# Fitting a minibinder to the end of a helix in a MarR regulator

The most distinctive residue of this site is a glycine, which sits where a helix gives way to a loop and has no side chain to shield its backbone. It belongs to our target, a MarR-family DNA-binding transcriptional regulator from Pseudomonadota. All structures and binding effects described here come from computation, and none was measured at the bench.

Target sequence, possibly a single domain: METLAFSLMDVASLLEKRFDRSLSAVRGVSLGEYRLLRSLSAFPQARATRVDLARAVGLTPSAVTRALKPLEKLGFVTTEKSDRDARQSLAKLAPAGETLLSDAAGVVADVAAGLPQTTVTVEQLDALYRGLGGQSRQKSEVAA

Starting minibinder, 72 residues: SAEDRAAERRIRRYQFDAVELLGELDGDDSPDSVREHGRAIAAAVQAMLARGMSLGEVADAMRDEVDELRRQ

This is the structural model for those sequences.
Amino acid sequence: METLAFSLMDVASLLEKRFDRSLSAVRGVSLGEYRLLRSLSAFPQARATRVDLARAVGLTPSAVTRALKPLEKLGFVTTEKSDRDARQSLAKLAPAGETLLSDAAGVVADVAAGLPQTTVTVEQLDALYRGLGGQSRQKSEVAA
Amino acid sequence: SAEDRAAERRIRRYQFDAVELLGELDGDDSPDSVREHGRAIAAAVQAMLARGMSLGEVADAMRDEVDELRRQ
């Protein structure tokens, strides 16, 4: 099990590097920024407090605030005041951010198509994910 | 269309190649540098589209840019 665990971590690192390089080169966003925008888009009205967004992506609220600053400067995210609590600010995905996510889908598909073929299946990885206590993974899974 | 999707793939490939070549010329392939070059080139592509160039014309223009960078 030790060898398997470290092998999975090494493979994940190589995958992240490939996706990050292509997203950075073609769309000027990091993989981390892409994941943050994608998570934001999944909230109702594509709006979330920094606390809720941080929980969704596994970061601290301060790390989310730091990551959102350059995305705001680029016009991908805006800040709004909450209707329910004017002391809270909401991050909202801007139309340019929606376009970026749509355009990034092509980059992601290109990288995925260039990956080496493997006998490893999504089911095997999902079984391991669940066995490790993975419960927050977002699913559009439909029974076959 | 199939032609549009093929042209989009060509543009993305040329964008990637151009950024890689700029990093080689600058001697800086850091993630920050790659993202900055990527944003600049993506903005140039959007400007071509905004001027009314077709996806095929943009792909050809990007190919020419990559070819020029390779000569340097």
């Amino acid at each position: 099990m030790e060898t398997l665990a470290f092998s999975l971590m090494d493979v994940a690192s190589l995958l992240e590097k490939r996706f990050d390089r292509s997203l950075s080169a073609v769309r000027g966003v990091s993989l981390g920024e892409y994941r943050l925008l994608r998570s934001l888009s999944a909230f109702p009205q594509a709006r979330a407090t920094r606390v809720d967004l941080a929980r969704a992506v596994g970061l601290t609220p301060s790390a989310v605030t730091r990551a959102l600053k350059p995305l705001e400067k680029l016009g991908f995210v805006t800040t709004e005041k909450s209707d329910r609590d004017a002391r809270q600010s909401l991050a909202k995905l801007a139309p340019a951010g929606e376009t970026l996510l749509s355009d990034a889908a092509g980059v992601v598909a290109d990288v995925a198509a260039g990956l080496p073929q493997t006998t490893v299946t999504v089911e095997q990885l999902d079984a391991l994910y669940r066995g490790l206590g993975g419960q927050s993974r977002q699913k559009s899974e439909v029974a076959a | 269309s199939a032609e549009d999707r093929a042209a989009e793939r060509r543009i993305r490939r040329y964008q990637f190649d151009a950024v890689e070549l700029l990093g080689e010329l600058d001697g800086d392939d850091s993630p920050d540098s790659v993202r900055e070059h990527g944003r600049a080139i993506a903005a140039a592509v959007q400007a071509m589209l905004a001027r009314g160039m077709s996806l095929g014309e943009v792909a050809d223009a990007m190919r020419d840019e990559v070819d020029e960078l390779r000569r340097q």

The glycine is target G28. Before it comes a helical stretch including R21, S22, S24, A25, V26 and R27, and after it come V29 and S30. Another target helix supplies G106, V107 and D110. Edits are always in the binder, and each mutant is built from and compared with the incumbent, the best design so far.

## R35L

Q: Binder R35, on helix 2, lies against target S24, G28, V29 and S30. What happens with leucine there?

A: The edit is predicted to weaken binding greatly, and no reliable pose emerges. Leucine is shorter and has no polar tip, which probably suits this serine-rich patch poorly.

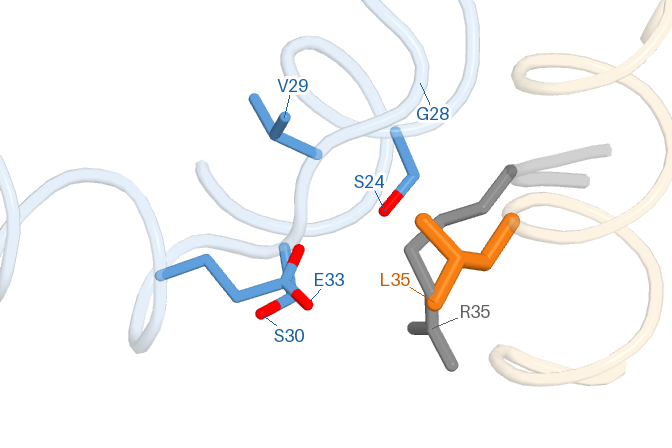
R35L beside target S24, G28, V29 and S30, with the old side chain gray, the new one orange and target residues blue. Throughout, dashed lines are the polar contacts of just the one model drawn; the text follows the consensus of the predictions, so the two can differ.

## Q15K/E20D

Q: On helix 1, Q15 rests on target V26 and hydrogen-bonds to its backbone, while E20 forms a salt bridge with target R21. How do lysine and aspartate compare?

A: The pair is predicted to be strongly deleterious, leaving the binder's placement uncertain. Lysine replaces a neutral amide with a positive charge near target R27, and aspartate shortens the acid's reach. Either could contribute.

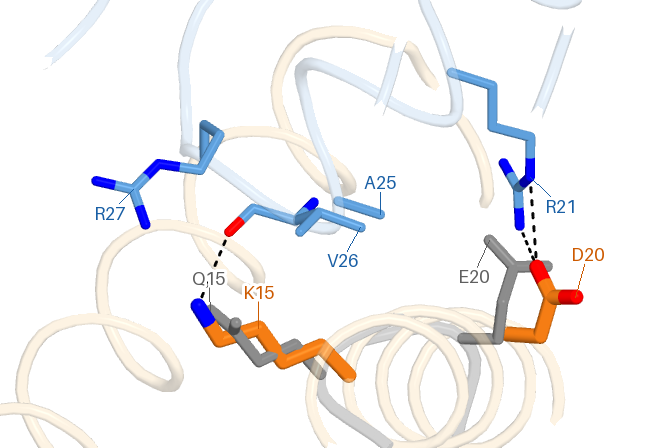
Q15K/E20D with target R21, A25, V26 and R27.

## R12L

Q: R12, on helix 1, packs against target V26, G106 and V107 and pairs with D110, but also sits near the like charge of target R27. What does leucine do?

A: Binding is predicted to weaken sharply, with no dependable model of the complex. Arginine's reach and salt bridge probably outweigh any repulsion from R27.

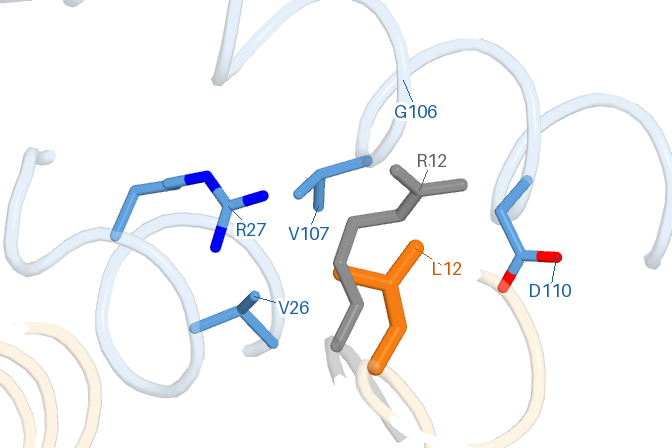
R12L among target V26, R27, G106, V107 and D110.

## Q15M/F16L/L21I

Q: Q15 hydrogen-bonds to the backbone of target V26, F16 covers target R21, S22 and A25, and binder L21 makes no lasting contact. How does this set of helix 1 edits fare?

A: It is predicted to be highly deleterious, and the binder finds no clear seat. Losing the amide or the broad aromatic ring could explain this, but the edits cannot be separated.

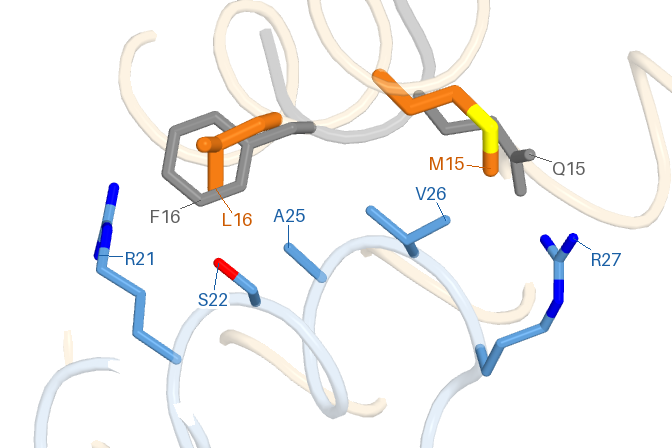
Q15M and F16L with target R21, S22, A25, V26 and R27.

## Q15L

Q: Q15 both packs against target V26 and hydrogen-bonds to it. What if leucine is the only edit?

A: This alone is predicted to weaken binding severely, again without a trustworthy pose. Leucine might pack on a valine, but its side chain cannot hydrogen-bond, so the amide's link to the backbone appears important.

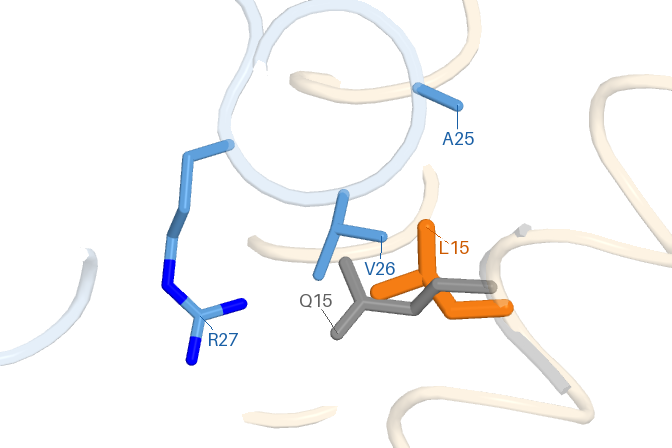
Q15L beside target A25, V26 and R27.

## D29L/R35L

Q: D29, in a binder loop, hydrogen-bonds through its backbone to target R21, and R35 spans target S24 and G28 to S30. What follows when both become leucine?

A: The mutant is predicted to be very deleterious and has no settled pose. R35L already does this alone, so we learn little about position 29.

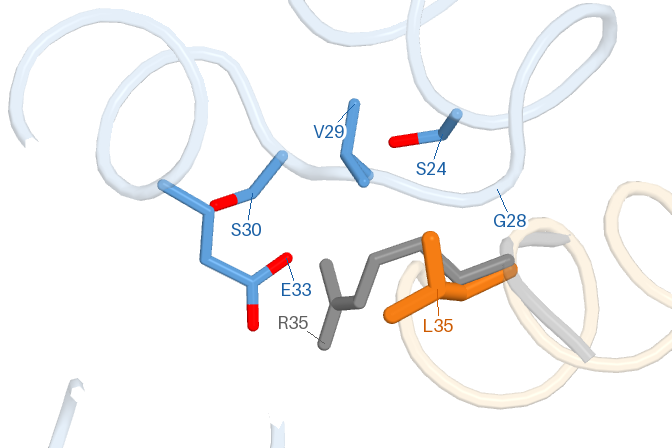
R35L near target S24, G28, V29 and S30, with the mutant overlaid on the earlier design's pose.

## E36A/I41T

Q: E36 and I41 are on helix 2, and neither touches the target steadily. What comes of alanine and threonine?

A: The pair is predicted to strengthen binding, and this mutant becomes the incumbent. Neither new residue makes steady contact, so their contacts do not explain the gain. An indirect effect on the helix is possible.

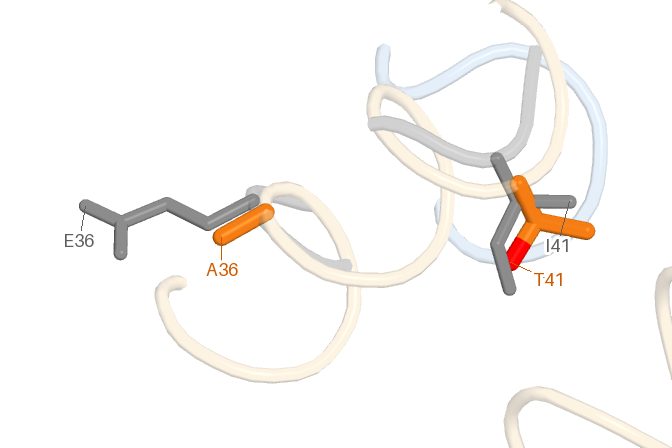
E36A/I41T, with no target residue close enough to draw.

## F16W/R35L

Q: F16 lies over target R21, S22 and A25, and R35 over target S24 and the G28 loop. How do tryptophan and leucine perform in the new incumbent?

A: They are predicted to weaken binding substantially. This time there is a pose, and both new side chains touch the same residues as the old ones. Elsewhere, binder R39 gains a salt bridge with target E33, but binder R12 leaves target G106 and V107 and nears R27, while binder Q15 loses a hydrogen bond to R27. Similar local packing seems insufficient to preserve the wider fit.

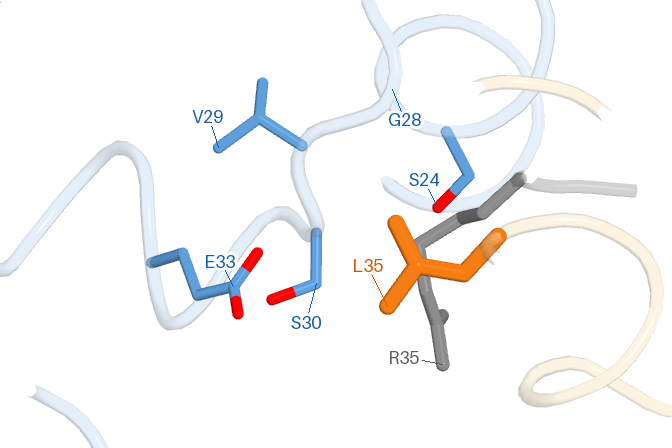
R35L with target S24, G28, V29, S30 and E33.

## A42L

Q: A42, on helix 2, only grazes target V26. What does a larger hydrophobic side chain do here?

A: The edit is predicted to be beneficial and joins the incumbent. L42 packs against target R27, although binder Q15 loses its hydrogen bond to that residue. Arginine has a hydrocarbon stem, and leucine probably reaches a surface that alanine leaves uncovered.

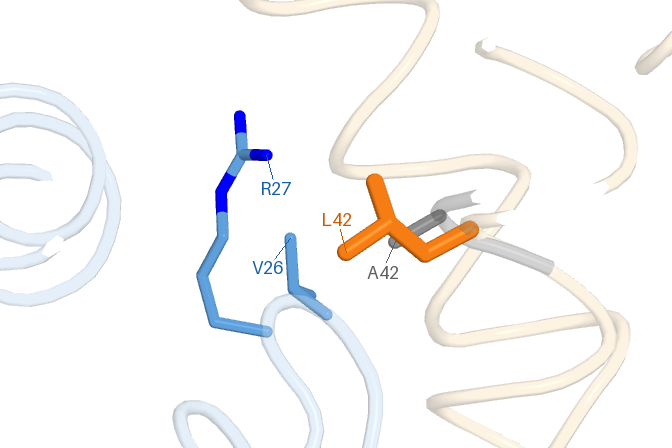
A42L beside target V26 and R27.

## E20D/R35Q

Q: E20 pairs with target R21, and R35 stretches along target S24, G28, V29 and S30. What is the effect of shorter polar residues at both?

A: Binding is predicted to weaken, so the incumbent stays. D20 in the binder keeps the salt bridge. Q35 hydrogen-bonds to target E33 and the G28 backbone and still packs on G28, but no longer covers S24, V29 or S30. That smaller footprint is a plausible cause, though neither edit is tested alone.

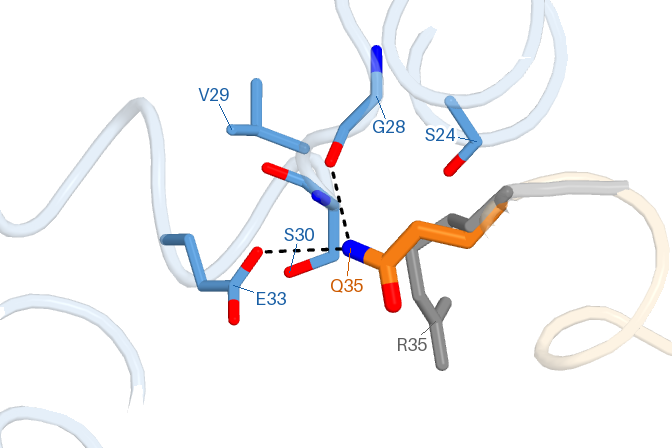
R35Q with target S24, G28, V29, S30 and E33.

## D29Q/R39Y/L42F

Q: In the incumbent, D29 just brushes target R21, R39 on helix 2 packs on target G28 and hydrogen-bonds to its backbone, and L42 rests on target R27. What do an amide and two rings bring?

A: Together they are predicted to be strongly deleterious. Q29 hydrogen-bonds to R21 and F42 still packs on R27, but Y39 hardly reaches G28. Binder R35 also leaves target G28 and V29 and pairs with E33. The loosened hold on the glycine loop likely matters.

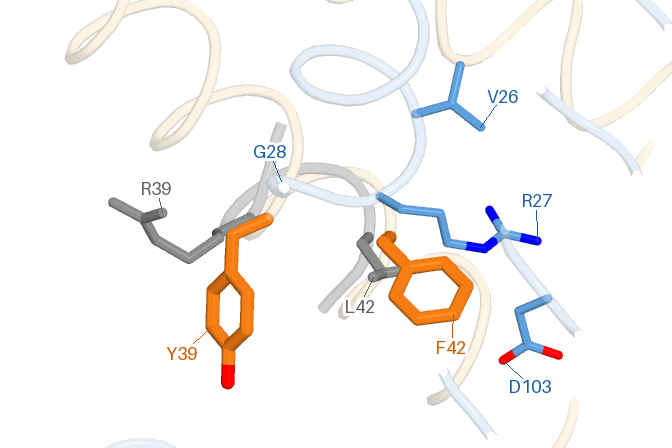
R39Y and L42F with target V26, R27, G28 and D103.

## D4R/G23A/D67E

Q: D4 and G23 on helix 1 and D67 on helix 3 have no steady target contact. What happens when all three change?

A: This combination is predicted to strengthen binding and is carried forward. The new residues stay off the target, but binder R35 gains a hydrogen bond to target S24. Alanine and glutamate generally favor helices more than glycine and aspartate, so a steadier scaffold may be responsible. No single edit can take the credit.

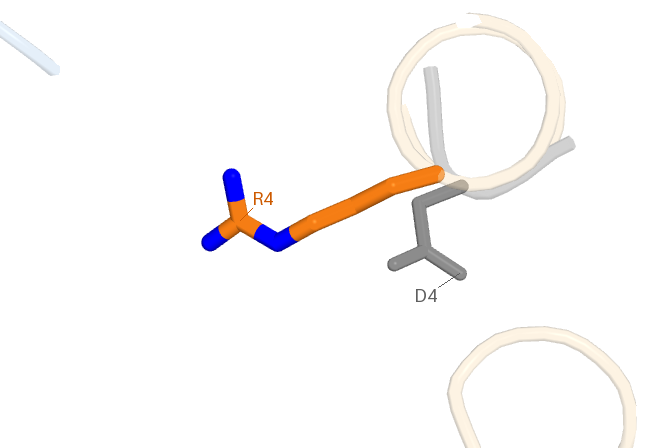
D4R, with no target residue near enough to show.

## V58T

Q: V58, on helix 3, makes no lasting contact with the target. How does threonine compare?

A: The edit is predicted to be neutral and is not kept. Threonine has much the same shape as valine and likewise stays clear of the interface.

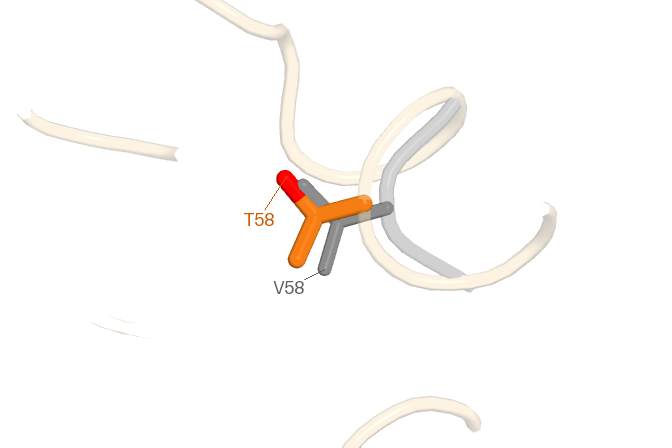
V58T, with no target residue within drawing range.

## A40E/A44L/E68A

Q: A40 and A44 on helix 2 and E68 on helix 3 also lack steady target contacts. What is the result of these edits?

A: They are predicted to weaken binding, and the incumbent stands. None makes a steady new contact. Binder V34 picks up target R21, but R35 loses its hydrogen bond to target S24, perhaps through a small shift of helix 2.

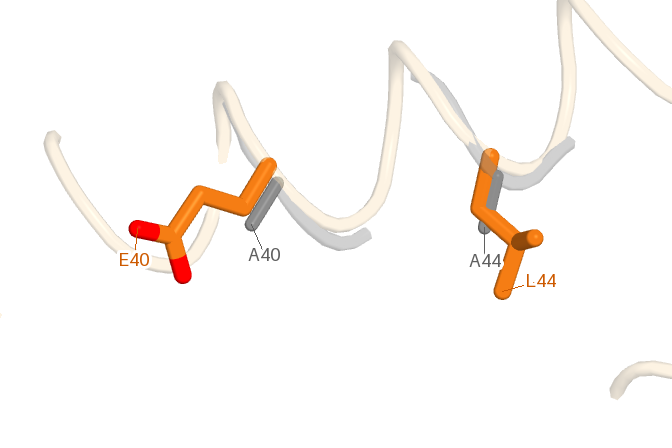
A40E and A44L, with no target residue close enough to draw.

## Q15Y/F16Q

Q: Q15 offers an amide to the backbone of target V26, and F16 lays a ring over target R21, S22 and A25. What if ring and amide trade places?

A: The exchange is predicted to be severely deleterious, with no convincing pose. Tyrosine probably cannot reproduce the amide's bonding geometry, and glutamine lacks phenylalanine's flat packing face.

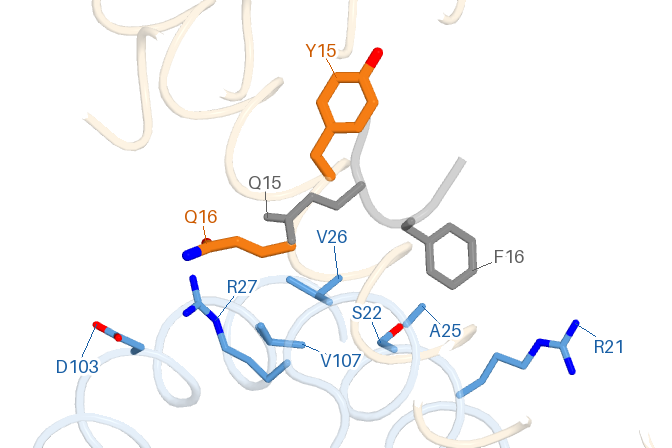
Q15Y/F16Q near target R21, S22, A25, V26 and R27, with the mutant overlaid on the earlier design's pose.

## R12Q/R35E/L42M

Q: R12 pairs with target D110, R35 hydrogen-bonds to target S24 and covers the loop, and L42 packs on target R27. How do glutamine, glutamate and methionine fare?

A: Predicted binding weakens greatly, and the complex has no reliable arrangement. Q12 cannot form a salt bridge, and E35 brings negative charge near target D20, so either could be at fault. Methionine's share is unknown.

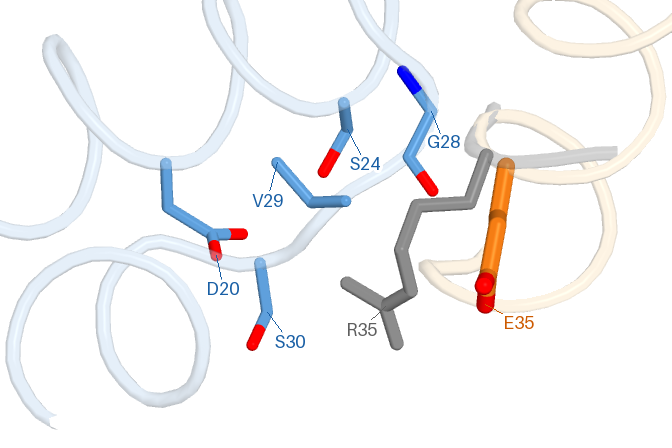
R35E near target D20, S24, G28, V29 and S30, with the mutant overlaid on the earlier design's pose.

## V19Y/R35K/R39A

Q: V19, on helix 1, touches target A25, while R35 and R39 both lie against target G28. What do tyrosine, lysine and alanine do?

A: They are predicted to be highly deleterious, and no pose is well supported. Lysine keeps the charge but lacks arginine's broad hydrogen-bonding tip, alanine gives up the side-chain reach to G28, and tyrosine may crowd A25. Any of these could be responsible.

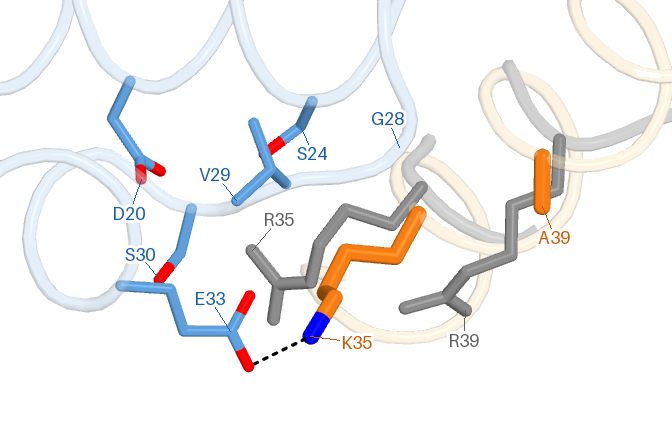
R35K and R39A with target S24, G28, V29, S30 and E33.

## R12N/E20G/L42G

Q: R12 links target V26 to G106, V107 and D110, E20 pairs with target R21, and L42 lies on target R27. What happens when all three shrink?

A: The mutant is predicted to weaken binding by a wide margin. N12 keeps V26 and hydrogen-bonds to R27 but no longer reaches the other target helix. G20 scarcely meets R21, G42 loses contact, and binder D29 loses a backbone hydrogen bond to R21. New contacts from binder Q15 and V34 apparently cannot compensate, and the glycines may also loosen their helices.

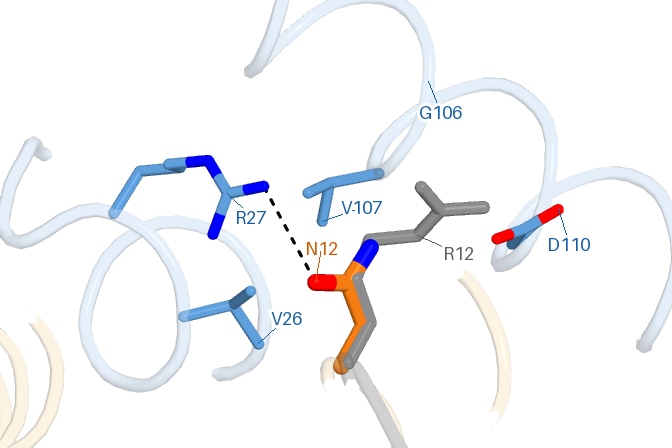
R12N among target V26, R27, G106, V107 and D110.

## L25K/A47G

Q: Binder L25 on helix 1 and A47 on helix 2 have no steady target contact. What do lysine and glycine change?

A: The pair is predicted to leave binding about the same, and is not adopted. Both positions remain off the interface, which fits the lack of effect.

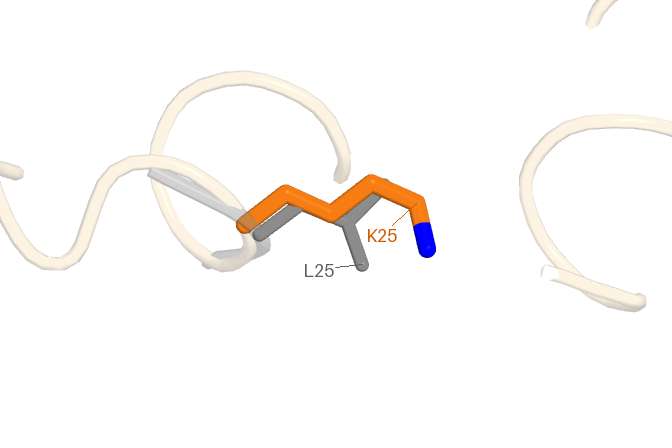
L25K, with no target residue near enough to show.

## What this target wants from a binder

The best design carries D4R/G23A/E36A/I41T/A42L/D67E. It is predicted to bind far more strongly than the starting design, and its interface is modelled with confidence.

Final sequence: SAERRAAERRIRRYQFDAVELLAELDGDDSPDSVRAHGRATLAAVQAMLARGMSLGEVADAMRDEVEELRRQ

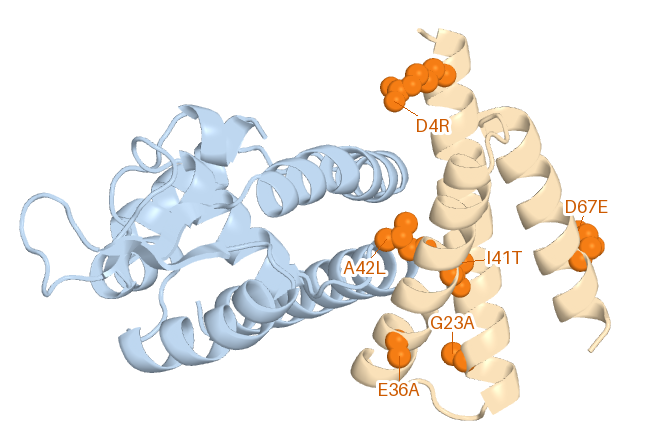
The whole final complex, with the target pale blue, the binder pale orange and side chains that differ from the start as orange spheres.

The predictions favor arginine at binder position 12, reaching across target V26, G106 and V107 to D110, and glutamine at 15, bonding to the V26 backbone. They also favor arginine at 35, which covers the G28 loop and hydrogen-bonds to target S24. Leucine alone at any of these positions is strongly deleterious in the models. At 42, by contrast, leucine is favored over alanine and packs against target R27.

The evidence is less direct for the remaining contacts, which are either unedited or changed only in combination. The best model keeps R39 bonded to the target G28 backbone, aromatic F16 over target R21, S22 and A25, compact V19 and V34 against target A25, and acidic E20 and D29 paired with target R21.

The predictions argue against shortening the interface arginines, trading polar contacts for hydrophobic ones, or loosening the hold on the glycine loop. Positions away from the target are worth exploring, with care, since edits there can raise, lower or leave unchanged the predicted binding.